Walking through an antibody Fv against NrdR, mutation by mutation

Target, the ATP-cone domain of the transcriptional repressor NrdR from Limosilactobacillus reuteri: LLVIKKDGTRQEFSRQKILNGIVRSAEKRPVSMERLTKIADKVEKQIRSIGESEVSSQIIGKFVMNELKGVDEIAYIRFASVYRQFKDVDA
Starting antibody Fv, heavy chain (HC) and light chain (LC): VH: EVQLQESGPGLAKPSQTLSLTCSVTGSSVTSDVWNWIRKFPGNKLEYMGYISFEGRSDYNPSLKSQISITRDTSKNHYYLQLNSVTTEDTATYYCAREDISYDLLDVWGTGTTVTVSS VL: DIVLTQSPASLPVSLGQRATISCRASKSLDELFAIFLHWYQQKPGQPPKPLIYLVSNLQSGVPARFSGSGSGTDFTLNIHPVEEEDAATYYCQHYANALFTFGGGTKLEIK

A model of the two together, with the target as the first chain:
């Protein structure tokens, strides 16, 4: 399973990289590592259920934002702010 | 407009505890993440630690045994305490607000210089 | 632990010319969603101020003559054309694991 980045490059899918992004967004927030790990697991299941050999990092980001929305509002805003800025240079 | 101002003793002797205050105006100490950074002679910057929205603190591992960061919500201040200082703790100390969205230090105080000498 | 090495330490430049400042990380800073590499400017007698965030985004009020680029381990701050007010020390900074790591600084001087 390959991830297609915004610049068109490809890298191997890594649950750990997804978890790292989630953990970073929840740093300094009262959210347990257990909850964050479950988000990463759920996002991985969603990605693999698409059934494709390649997925965009943009779709992964949308799955992560959707899961964070119900967990911690500040972690959600933090992730969304970074994700949108890195994605949309000419916004 | 958010403004930060450090205050402290200017001079300290080795083995003493250094205590600094950051006075915050234009925002509440409970609504942001607040940091301490120092700049050594020679212009190297060192991150020291933070106090969060809920009043929890965490520190640069290199300072963990010496440092405490606390706050007083009624005065809208936060504090740095550094135990058992040496001449190597001579620096300009800055307080700074964190823009948590991008993890950068967006507003800094003017700095207070502390010299540690015998 | 990540080390940021800036070069040059001192950069004399003529007005109107290009200044190029390098920041090299001891390991790749690439993450899936972003690169948390920022630039700060510190003018004499002032505290540091953010200049560029997430590699290439200008802070509000920063003139377009400033630009940032890079990925992996190599990052660059460019100033073109250099103006008198740009005399300052510039720091790159990385954030990870609740820790802010700074480069050693580059002092830009107008010659």
């Amino acid at each position: 399973l390959l991830v297609i980045k915004k610049d068109g490059t490809r890298q191997e899918f890594s649950r750990q990289k997804i978890l790292n992004g989630i953990v970073r967004s929840a740093e300094k927030r009262p959210v347990s590592m257990e909850r964050l790990t479950k988000i990463a697991d759920k996002v991985e299941k969603q990605i693999r259920s698409i059934g494709e050999s390649e997925v965009s990092s943009q779709i992964i980001g949308k799955f992560v934002m959707n899961e964070l929305k119900g967990v911690d509002e500040i972690a959600y805003i933090r992730f969304a702010s970074v994700y949108r800025q890195f994605k949309d240079v000419d916004a | 407009e958010v403004q930060l101002q450090e205050s402290g003793p200017g001079l300290a002797k080795p083995s003493q505890t250094l205590s600094l205050t950051c006075s915050v105006t234009g925002s509440s100490v409970t609504s942001d993440v607040w940091n301490w950074i120092r700049k050594f002679p020679g212009n190297k910057l060192e991150y020291m630690g933070y106090i969060s929205f809920e009043g929890r603190s965490d520190y640069n591992p290199s300072l963990k045994s010496q440092i405490s960061i606390t706050r007083d919500t009624s005065k809208n201040h936060y504090y740095l305490q550094l135990n058992s200082v040496t001449t190597e703790d001579t620096a300009t100390y800055y307080c700074a607000r964190e823009d948590i969205s991008y993890d950068l230090l967006d507003v800094w105080g003017t700095g207070t210089t502390v010299t540690v000498s015998s | 632990d990540i080390v940021l090495t800036q070069s040059p330490a001192s950069l004399p430049v003529s007005l109107g010319q290009r200044a190029t400042i390098s920041c090299r990380a001891s390991k790749s800073l690439d993450e899936l969603f972003a690169i948390f590499l920022h630039w700060y400017q510190q003018k004499p007698g002032q505290p540091p101020k953010p200049l560029i965030y997430l590699v290439s985004n200008l802070q509000s009020g920063v003139p377009a003559r400033f630009s940032g680029s890079g990925s992996g381990t190599d990052f660059t701050l460019n100033i073109h054309p250099v103006e008198e007010e740009d005399a300052a020390t510039y720091y790159c900074q990385h954030y990870a694991n609740a820790l802010f790591t700074f480069g050693g600084g580059t002092k830009l001087e107008i010659k």

The site is mostly helical, with a charged loop, Glu27 to Pro30, at one edge. In the starting design, HC Glu54, Glu98 and Asp103 pair with target Arg29, Lys28 and Arg78, and LC Glu31 pairs with Arg24. LC Phe33 sits against Ile60, Gly61 and Phe79, while LC Tyr95, Asn97 and Ala98 hydrogen-bond around Arg24 and Glu27. Residues are numbered sequentially along each chain, not by an antibody scheme.

All of this is computed, not measured: a model predicts each interface and scores it, and the binding changes below are read from that. Each mutant is compared with the working design, meaning the best one so far.

1. The first mutant is HC F53Y + LC Y53R. HC Phe53, in CDR-H2, packs against target Arg29 and Ile74; LC Tyr53, a framework residue, only grazes Gln85. The mutant is predicted to keep the affinity of the working design, which stays as it is. HC Tyr53 makes only marginal contact with Lys28, Arg29 and Ile74, while LC Arg53 hydrogen-bonds to Gln85. Perhaps the loss and the gain offset each other.

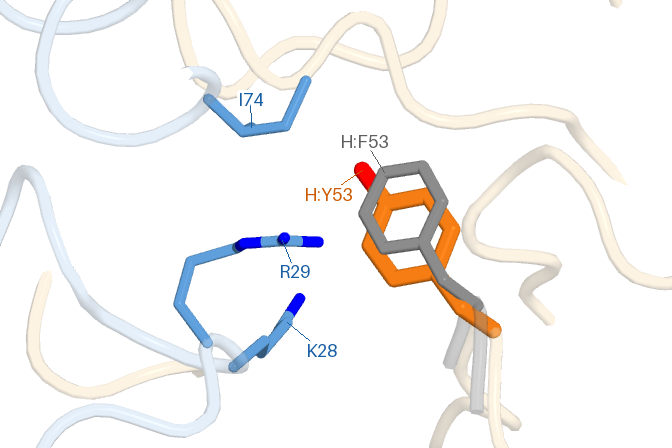
Close-up of HC F53Y with target Lys28, Arg29 and Ile74; the old side chain is gray, the new one orange and the target's residues blue. Dashes in these pictures mark polar contacts in a single prediction; only those that persist from model to model count as bonds in the text.

2. Next is HC Y50F + LC L32P + LC F33L. HC Tyr50 packs on target Lys28, LC Leu32 brushes several residues including Lys17 and Ile18, and LC Phe33 covers Ile60, Gly61 and Phe79. The predicted affinity conferred by this trio trails that of the working design by a wide margin, so it is dropped. The model finds no reliable placement for the mutant, so its new contacts can't be read. A rigid proline beside a smaller residue 33 may disturb CDR-L1.

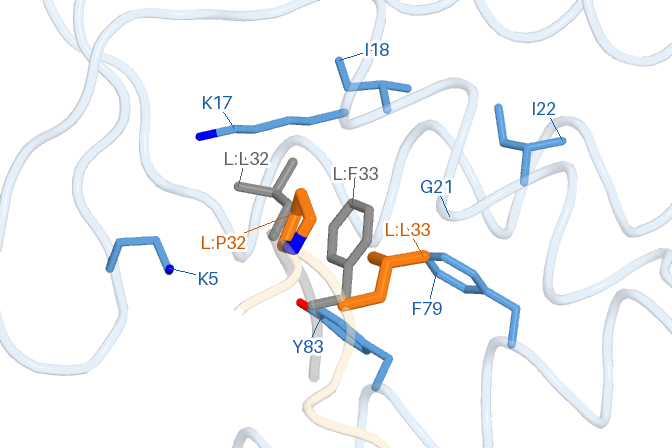
Close-up of LC F33L and L32P, laid onto the earlier design's pose, with target Lys5, Lys17, Ile18, Gly21, Ile22, Phe79 and Tyr83.

3. LC L32Y + LC F33V + LC Y95E changes the light chain alone. Leu32 and Phe33 touch the target as before; Tyr95, in CDR-L3, hydrogen-bonds to Arg24 through its backbone and also bonds to and packs on Glu27. Probably, this mutant leaves the binder binding the target less tightly, and the working design stands. Tyr32 gains packing on Val3, Lys17, Ile18 and Ile60, plus hydrogen bonds to the backbone of Glu12 and Ser14. Glu95 pairs with Arg24 but sits near the like-charged Glu27. Val33 touches only Val82, and a side chain that small probably can't fill the space phenylalanine did.

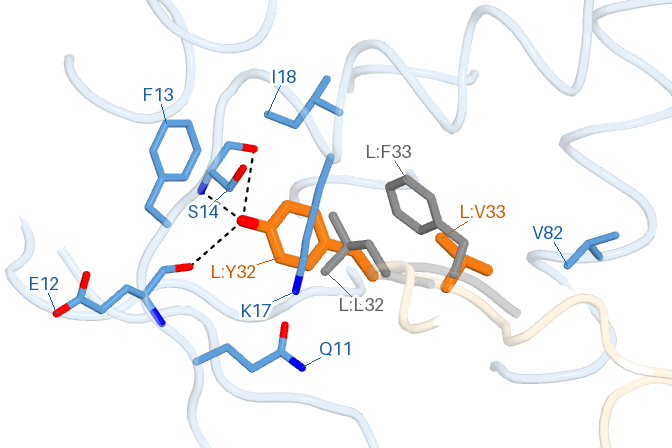
Close-up of LC L32Y and F33V with target Gln11, Glu12, Phe13, Ser14, Lys17, Ile18 and Val82.

4. Now HC E54I + LC A34D + LC A98Y. HC Glu54 forms a salt bridge with target Arg29, LC Ala34 lightly touches Val82 and Phe86, and LC Ala98 hydrogen-bonds to Glu27 through its backbone. If these mutations are introduced, the predicted verdict for binding is a large impairment; none is kept. The mutant has no dependable modelled pose. One likely contributor is isoleucine's inability to pair with Arg29, though the three changes can't be separated.

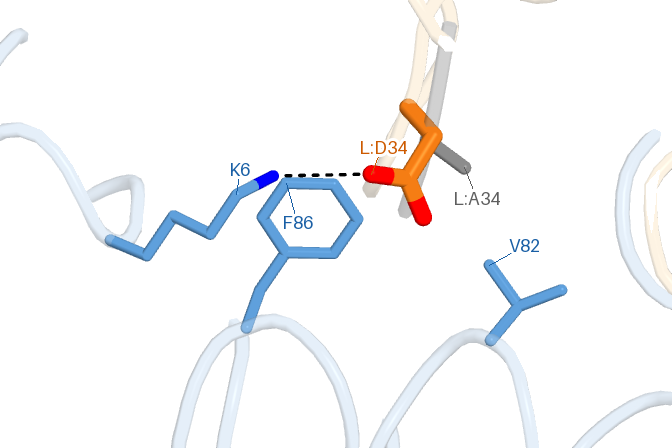
Close-up of LC A34D with target Lys6, Val82 and Phe86.

5. This mutant is HC Y50P + LC L54V + LC Y95F. HC Tyr50 lies on target Lys28, LC Leu54 skims Val82 and Gln85, and LC Tyr95 holds Arg24 and Glu27. The mutant shows much reduced binding in the model, and the working design is unchanged. Again no trustworthy pose emerges. Proline at HC 50 removes an aromatic ring and stiffens the backbone, which may be part of the trouble.

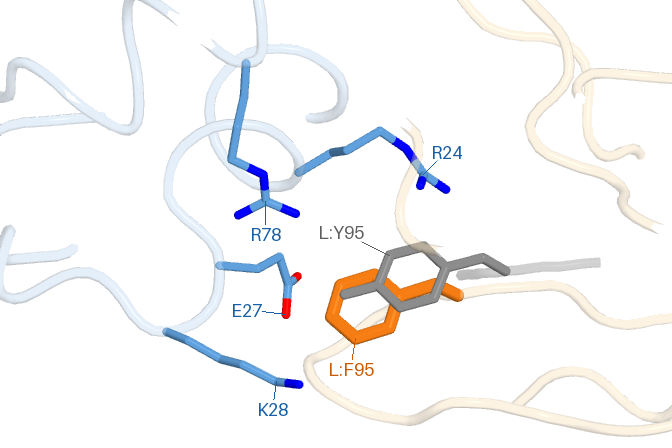
Close-up of LC Y95F with target Arg24, Glu27, Lys28 and Arg78.

6. HC S101R + LC E31D comes next. HC Ser101, in CDR-H3, sits loosely by target Arg78, Ser81 and Val82; LC Glu31 pairs with Arg24. It seems that this pair, placed in the working design, is strongly favorable to predicted binding, and it becomes the new working design. HC Arg101 packs on Ser81. LC Asp31 gives up the salt bridge and instead hydrogen-bonds to Lys5 through its backbone, while LC Tyr95 now packs on Arg24. The longer reach of arginine is a plausible source of the gain, but the pair was tested together.

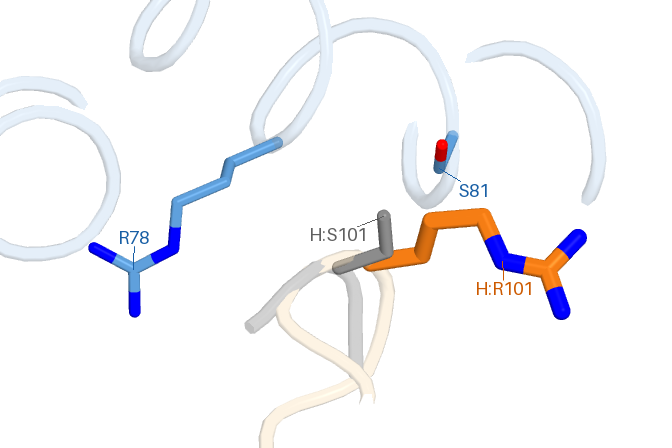
Close-up of HC S101R with target Arg78 and Ser81.

7. HC R101S + LC F36L + LC A96Y takes HC 101 back to serine. Arg101 packs on target Ser81, LC Phe36 packs on Arg24 and Val82, and LC Ala96 has no steady contact. The mutant is predicted to lose affinity for the target, so Arg101 and the rest stay. Ser101 returns to loose contact, Leu36 keeps Arg24 but not Val82, and Tyr96 still finds nothing steady. Two smaller side chains probably cover less of the helix, although LC Ala34 picks up Val82.

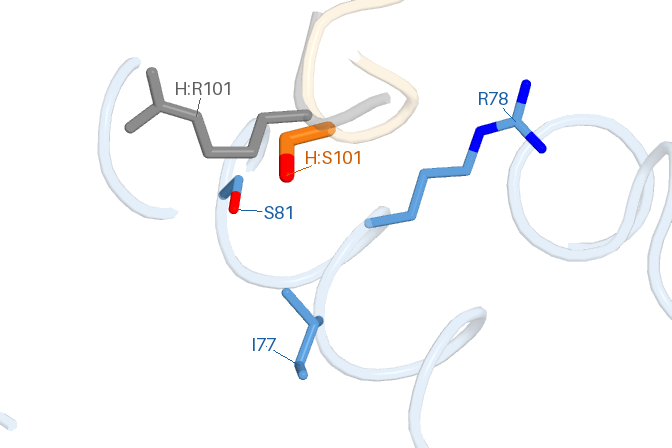
Close-up of HC R101S with target Ile77, Arg78 and Ser81.

8. HC E54Q + HC D103G + LC L54H follows. HC Glu54 bridges to target Arg29, HC Asp103 bridges to both Arg24 and Arg78, and LC Leu54 grazes Gln85. The predicted affinity conferred by these mutations trails far behind that of the working design, which is retained. The mutant's pose is too uncertain to interpret. Two acids facing arginines are gone, and lost charge pairing is the simplest guess.

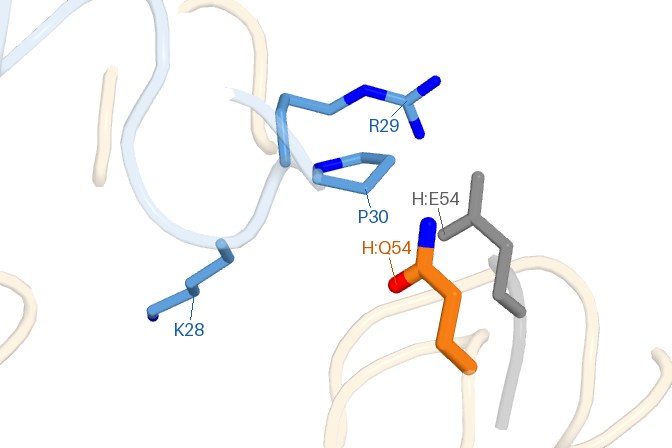
Close-up of HC E54Q with target Lys28, Arg29 and Pro30.

9. HC Y50F returns, this time with LC D31L. HC Tyr50 packs on target Lys28, and LC Asp31 hydrogen-bonds to Lys5 through its backbone. Probably, this mutant leaves the binder binding the target less tightly, and neither mutation is carried forward. Phe50 still packs on Lys28, but Leu31 only brushes Asn20. HC Val33 loses Lys28 and LC Phe33 loses Ile60. Those losses may outweigh new contacts from HC Arg101 to Arg24 and LC Phe33 to Tyr83.

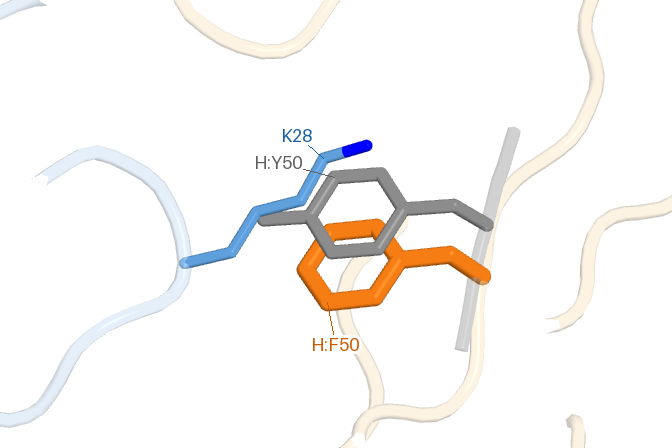
Close-up of HC Y50F with target Lys28.

10. LC F33W + LC Y53F pairs two aromatic swaps. Phe33 packs on target Ile60, Gly61 and Phe79; Tyr53 barely reaches Gln85. If both are introduced, the predicted verdict for binding is improvement, and both join the working design. Trp33 spreads over Ile18, Ile60, Gly61, Val64, Phe79, Tyr83 and Phe86, and its side chain hydrogen-bonds to the backbone of Ser57. Phe53 now packs on Gln85. The larger aromatic surface of tryptophan probably suits this greasy patch, though Phe53 may contribute.

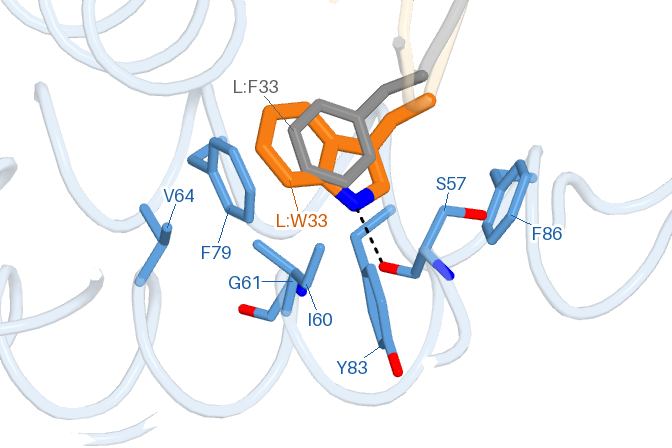
Close-up of LC F33W with target Ser57, Ile60, Gly61, Val64, Phe79, Tyr83 and Phe86.

11. In LC A34I + LC F100Y, Ala34 lightly touches target Val82 and Phe100 lightly touches Lys28. The mutant shows much reduced predicted binding, and the working design holds. Ile34 actually packs on Val82 and Gln85, Tyr100 behaves like Phe100, and Trp33 adds Ser57. Only the packing of LC Leu32 on Ile18 disappears. These contacts don't explain so large a drop.

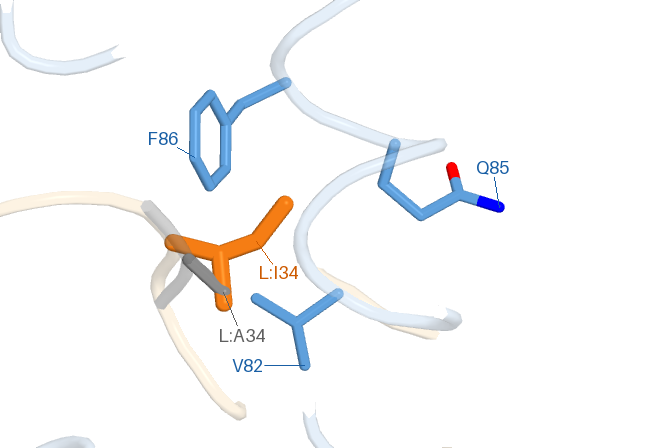
Close-up of LC A34I with target Val82, Gln85 and Phe86.

12. LC L32H + LC Y95Q + LC N97Q is another light-chain set. Leu32 packs on target Lys17 and Ile18, Tyr95 packs on Arg24 and Glu27 and hydrogen-bonds to Glu27, and Asn97 bonds to Glu27 through its backbone. It seems that this trio is strongly unfavorable to predicted binding, so it is set aside. His32 keeps Lys17 but loses Ile18, Gln95 merely skims Glu27 and Lys28, and Gln97 keeps its backbone bond. Weaker packing at 32 and 95 is a reasonable inference.

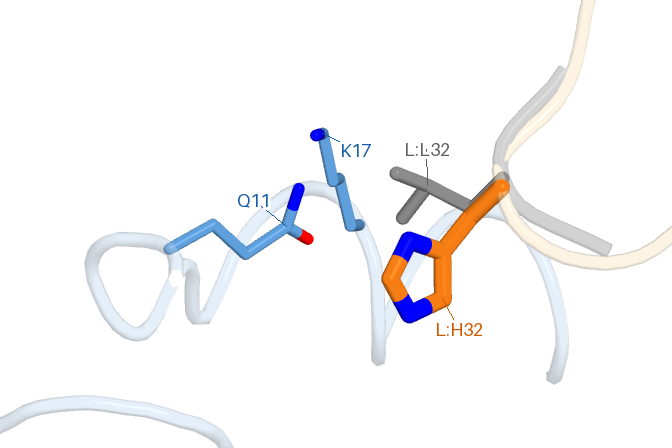
Close-up of LC L32H, with the old binder laid onto the new pose, and target Gln11 and Lys17.

13. HC R101S + LC W33F reverses two residues at once. Arg101 packs on target Ser81, and Trp33 covers the broad patch from Ile18 to Phe86. The mutant is predicted to lose affinity for the target, and both residues stay as they were. Ser101 hydrogen-bonds to Ser81. Phe33 touches Gly21, Ile60, Gly61, Phe79 and Phe86, but misses Ile18, Val64, Tyr83 and the bond to Ser57. The smaller ring probably costs contact, with serine's share unresolved.

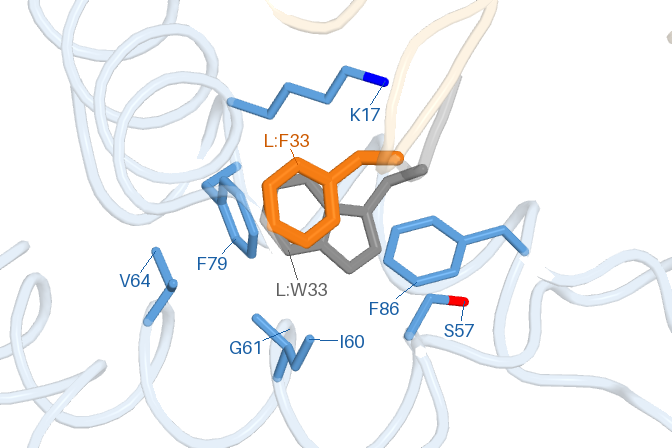
Close-up of LC W33F with target Lys17, Ser57, Ile60, Gly61, Val64, Phe79 and Phe86.

14. With LC F36Q + LC F53Y, the starting residues are Phe36, packed on target Arg24 and Val82, and Phe53, packed on Gln85. The predicted affinity conferred by the pair falls well short of the working design's, so it is not adopted. Gln36 and Tyr53 hold only faint contacts, HC Tyr102 lets go of Gln85, and LC Leu32 loses Lys17 and Ile18. LC Tyr95 does gain a hydrogen bond to Arg78. Polar glutamine is likely a poor substitute for an aromatic ring against Val82.

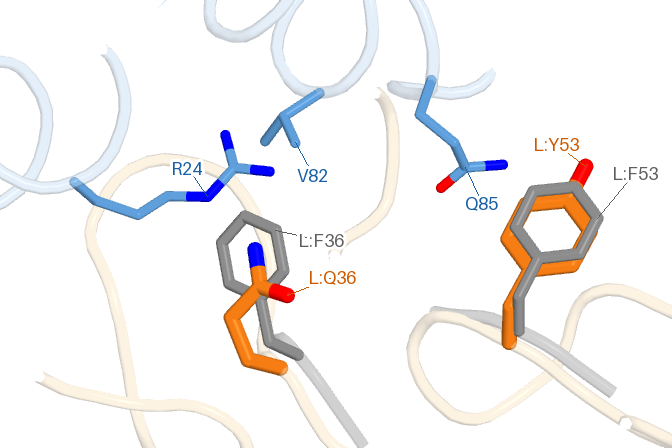
Close-up of LC F36Q and F53Y with target Arg24, Val82 and Gln85.

15. HC E54I + HC Y102T + LC Y95D touches three contact residues. HC Glu54 bridges to target Arg29, HC Tyr102 packs on Ser81 and Gln85 and hydrogen-bonds to Gln85, and LC Tyr95 engages Arg24 and Glu27. Probably, this mutant leaves the binder binding the target much less tightly; the working design remains. No firm pose is available. Losing the acid that faces Arg29 is again a plausible factor, but not an isolated one.

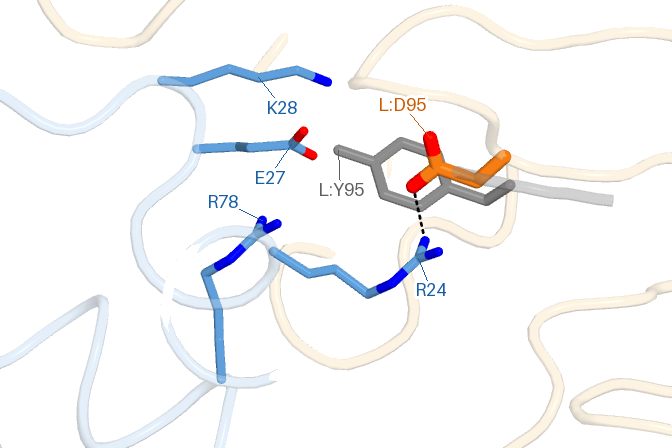
Close-up of LC Y95D with target Arg24, Glu27, Lys28 and Arg78.

16. HC F53W + LC D31E + LC Y95T works on both chains. HC Phe53 packs on target Ile74, LC Asp31 hovers near Lys5 and Lys17, and LC Tyr95 contacts Arg24 and Glu27. If the three are introduced, the predicted verdict for binding is improvement, and they enter the working design. Trp53 packs on Lys28, Arg29 and Ile74, Glu31 pairs with Arg24, and Thr95 keeps only a backbone hydrogen bond to Arg24. LC Leu32 trades Lys17 and Ile18 for Ser57, and HC Asp103 comes near the like-charged Glu27. Tryptophan's size probably helps, but the gain belongs to the set.

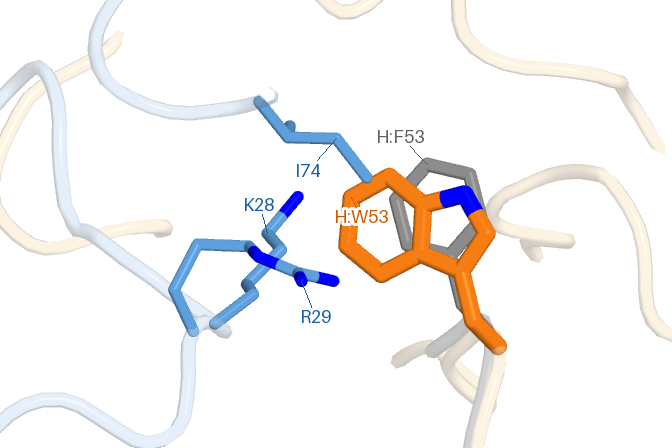
Close-up of HC F53W with target Lys28, Arg29 and Ile74.

17. HC Y50R + HC I100L is the last mutant. Tyr50 packs on target Lys28; Ile100 packs on Arg78 and hydrogen-bonds to it through its backbone. The mutant shows reduced predicted binding, so the working design is left alone. Arg50 still lies against Lys28, Leu100 shifts its packing to Ile77 but keeps the backbone bond, and HC Asp103 gains a salt bridge with Lys28. Placing arginine beside a lysine probably adds repulsion.

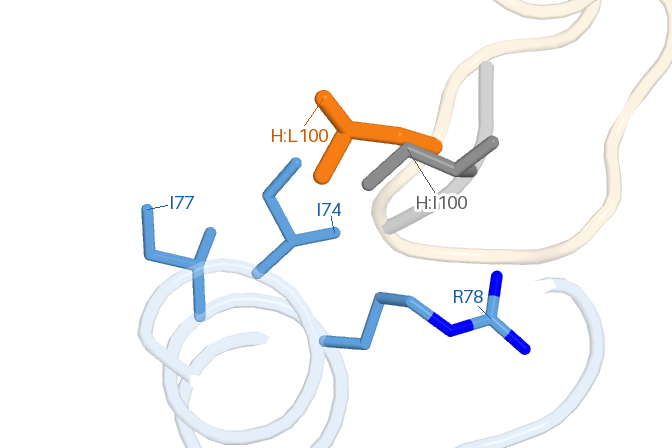
Close-up of HC I100L with target Ile74, Ile77 and Arg78.

The best design overall is therefore the one from mutant 16, predicted to bind far better than the start. It carries HC F53W + HC S101R + LC F33W + LC Y53F + LC Y95T, and LC 31 is back to its original glutamate.
Final design: VH: EVQLQESGPGLAKPSQTLSLTCSVTGSSVTSDVWNWIRKFPGNKLEYMGYISWEGRSDYNPSLKSQISITRDTSKNHYYLQLNSVTTEDTATYYCAREDIRYDLLDVWGTGTTVTVSS VL: DIVLTQSPASLPVSLGQRATISCRASKSLDELWAIFLHWYQQKPGQPPKPLIFLVSNLQSGVPARFSGSGSGTDFTLNIHPVEEEDAATYYCQHTANALFTFGGGTKLEIK

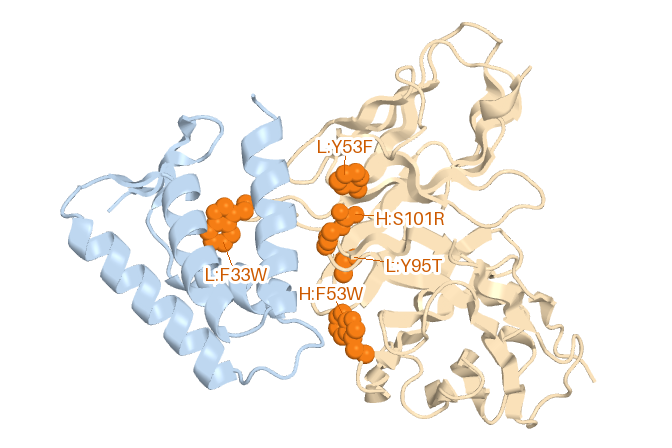
The whole final complex, target pale blue and binder pale orange, with the side chains that differ from the start shown as orange spheres.

What does this target want from a binder? The predictions favor a large aromatic at LC 33, over the patch from Ile18 to Phe86: tryptophan does best, and every set with a smaller residue there scores worse. They also favor an aromatic at LC 36 against Arg24 and Val82, and tryptophan at HC 53 over Lys28, Arg29 and Ile74, though that last gain is shared. At HC 101, arginine appears in the large gain, and both sets that return it to serine lose.

The basic residues call for acids. Keep glutamate at HC 54 for Arg29 and aspartate at HC 103 for Arg24 and Arg78; every set that removes either fares much worse, always with other changes present. LC 31 is more forgiving, since glutamate and aspartate both occur in improved designs, while leucine appears in a weaker one. At HC 50, tyrosine remains the safest choice beside Lys28.

Avoid acids at LC 95, close to Glu27; threonine is the only replacement there found in an improved set. Be wary, too, of changing LC Leu32 or enlarging LC Ala34, even where the new contacts look good. Most of these mutations were tested in groups, so single mutants would be the natural next check.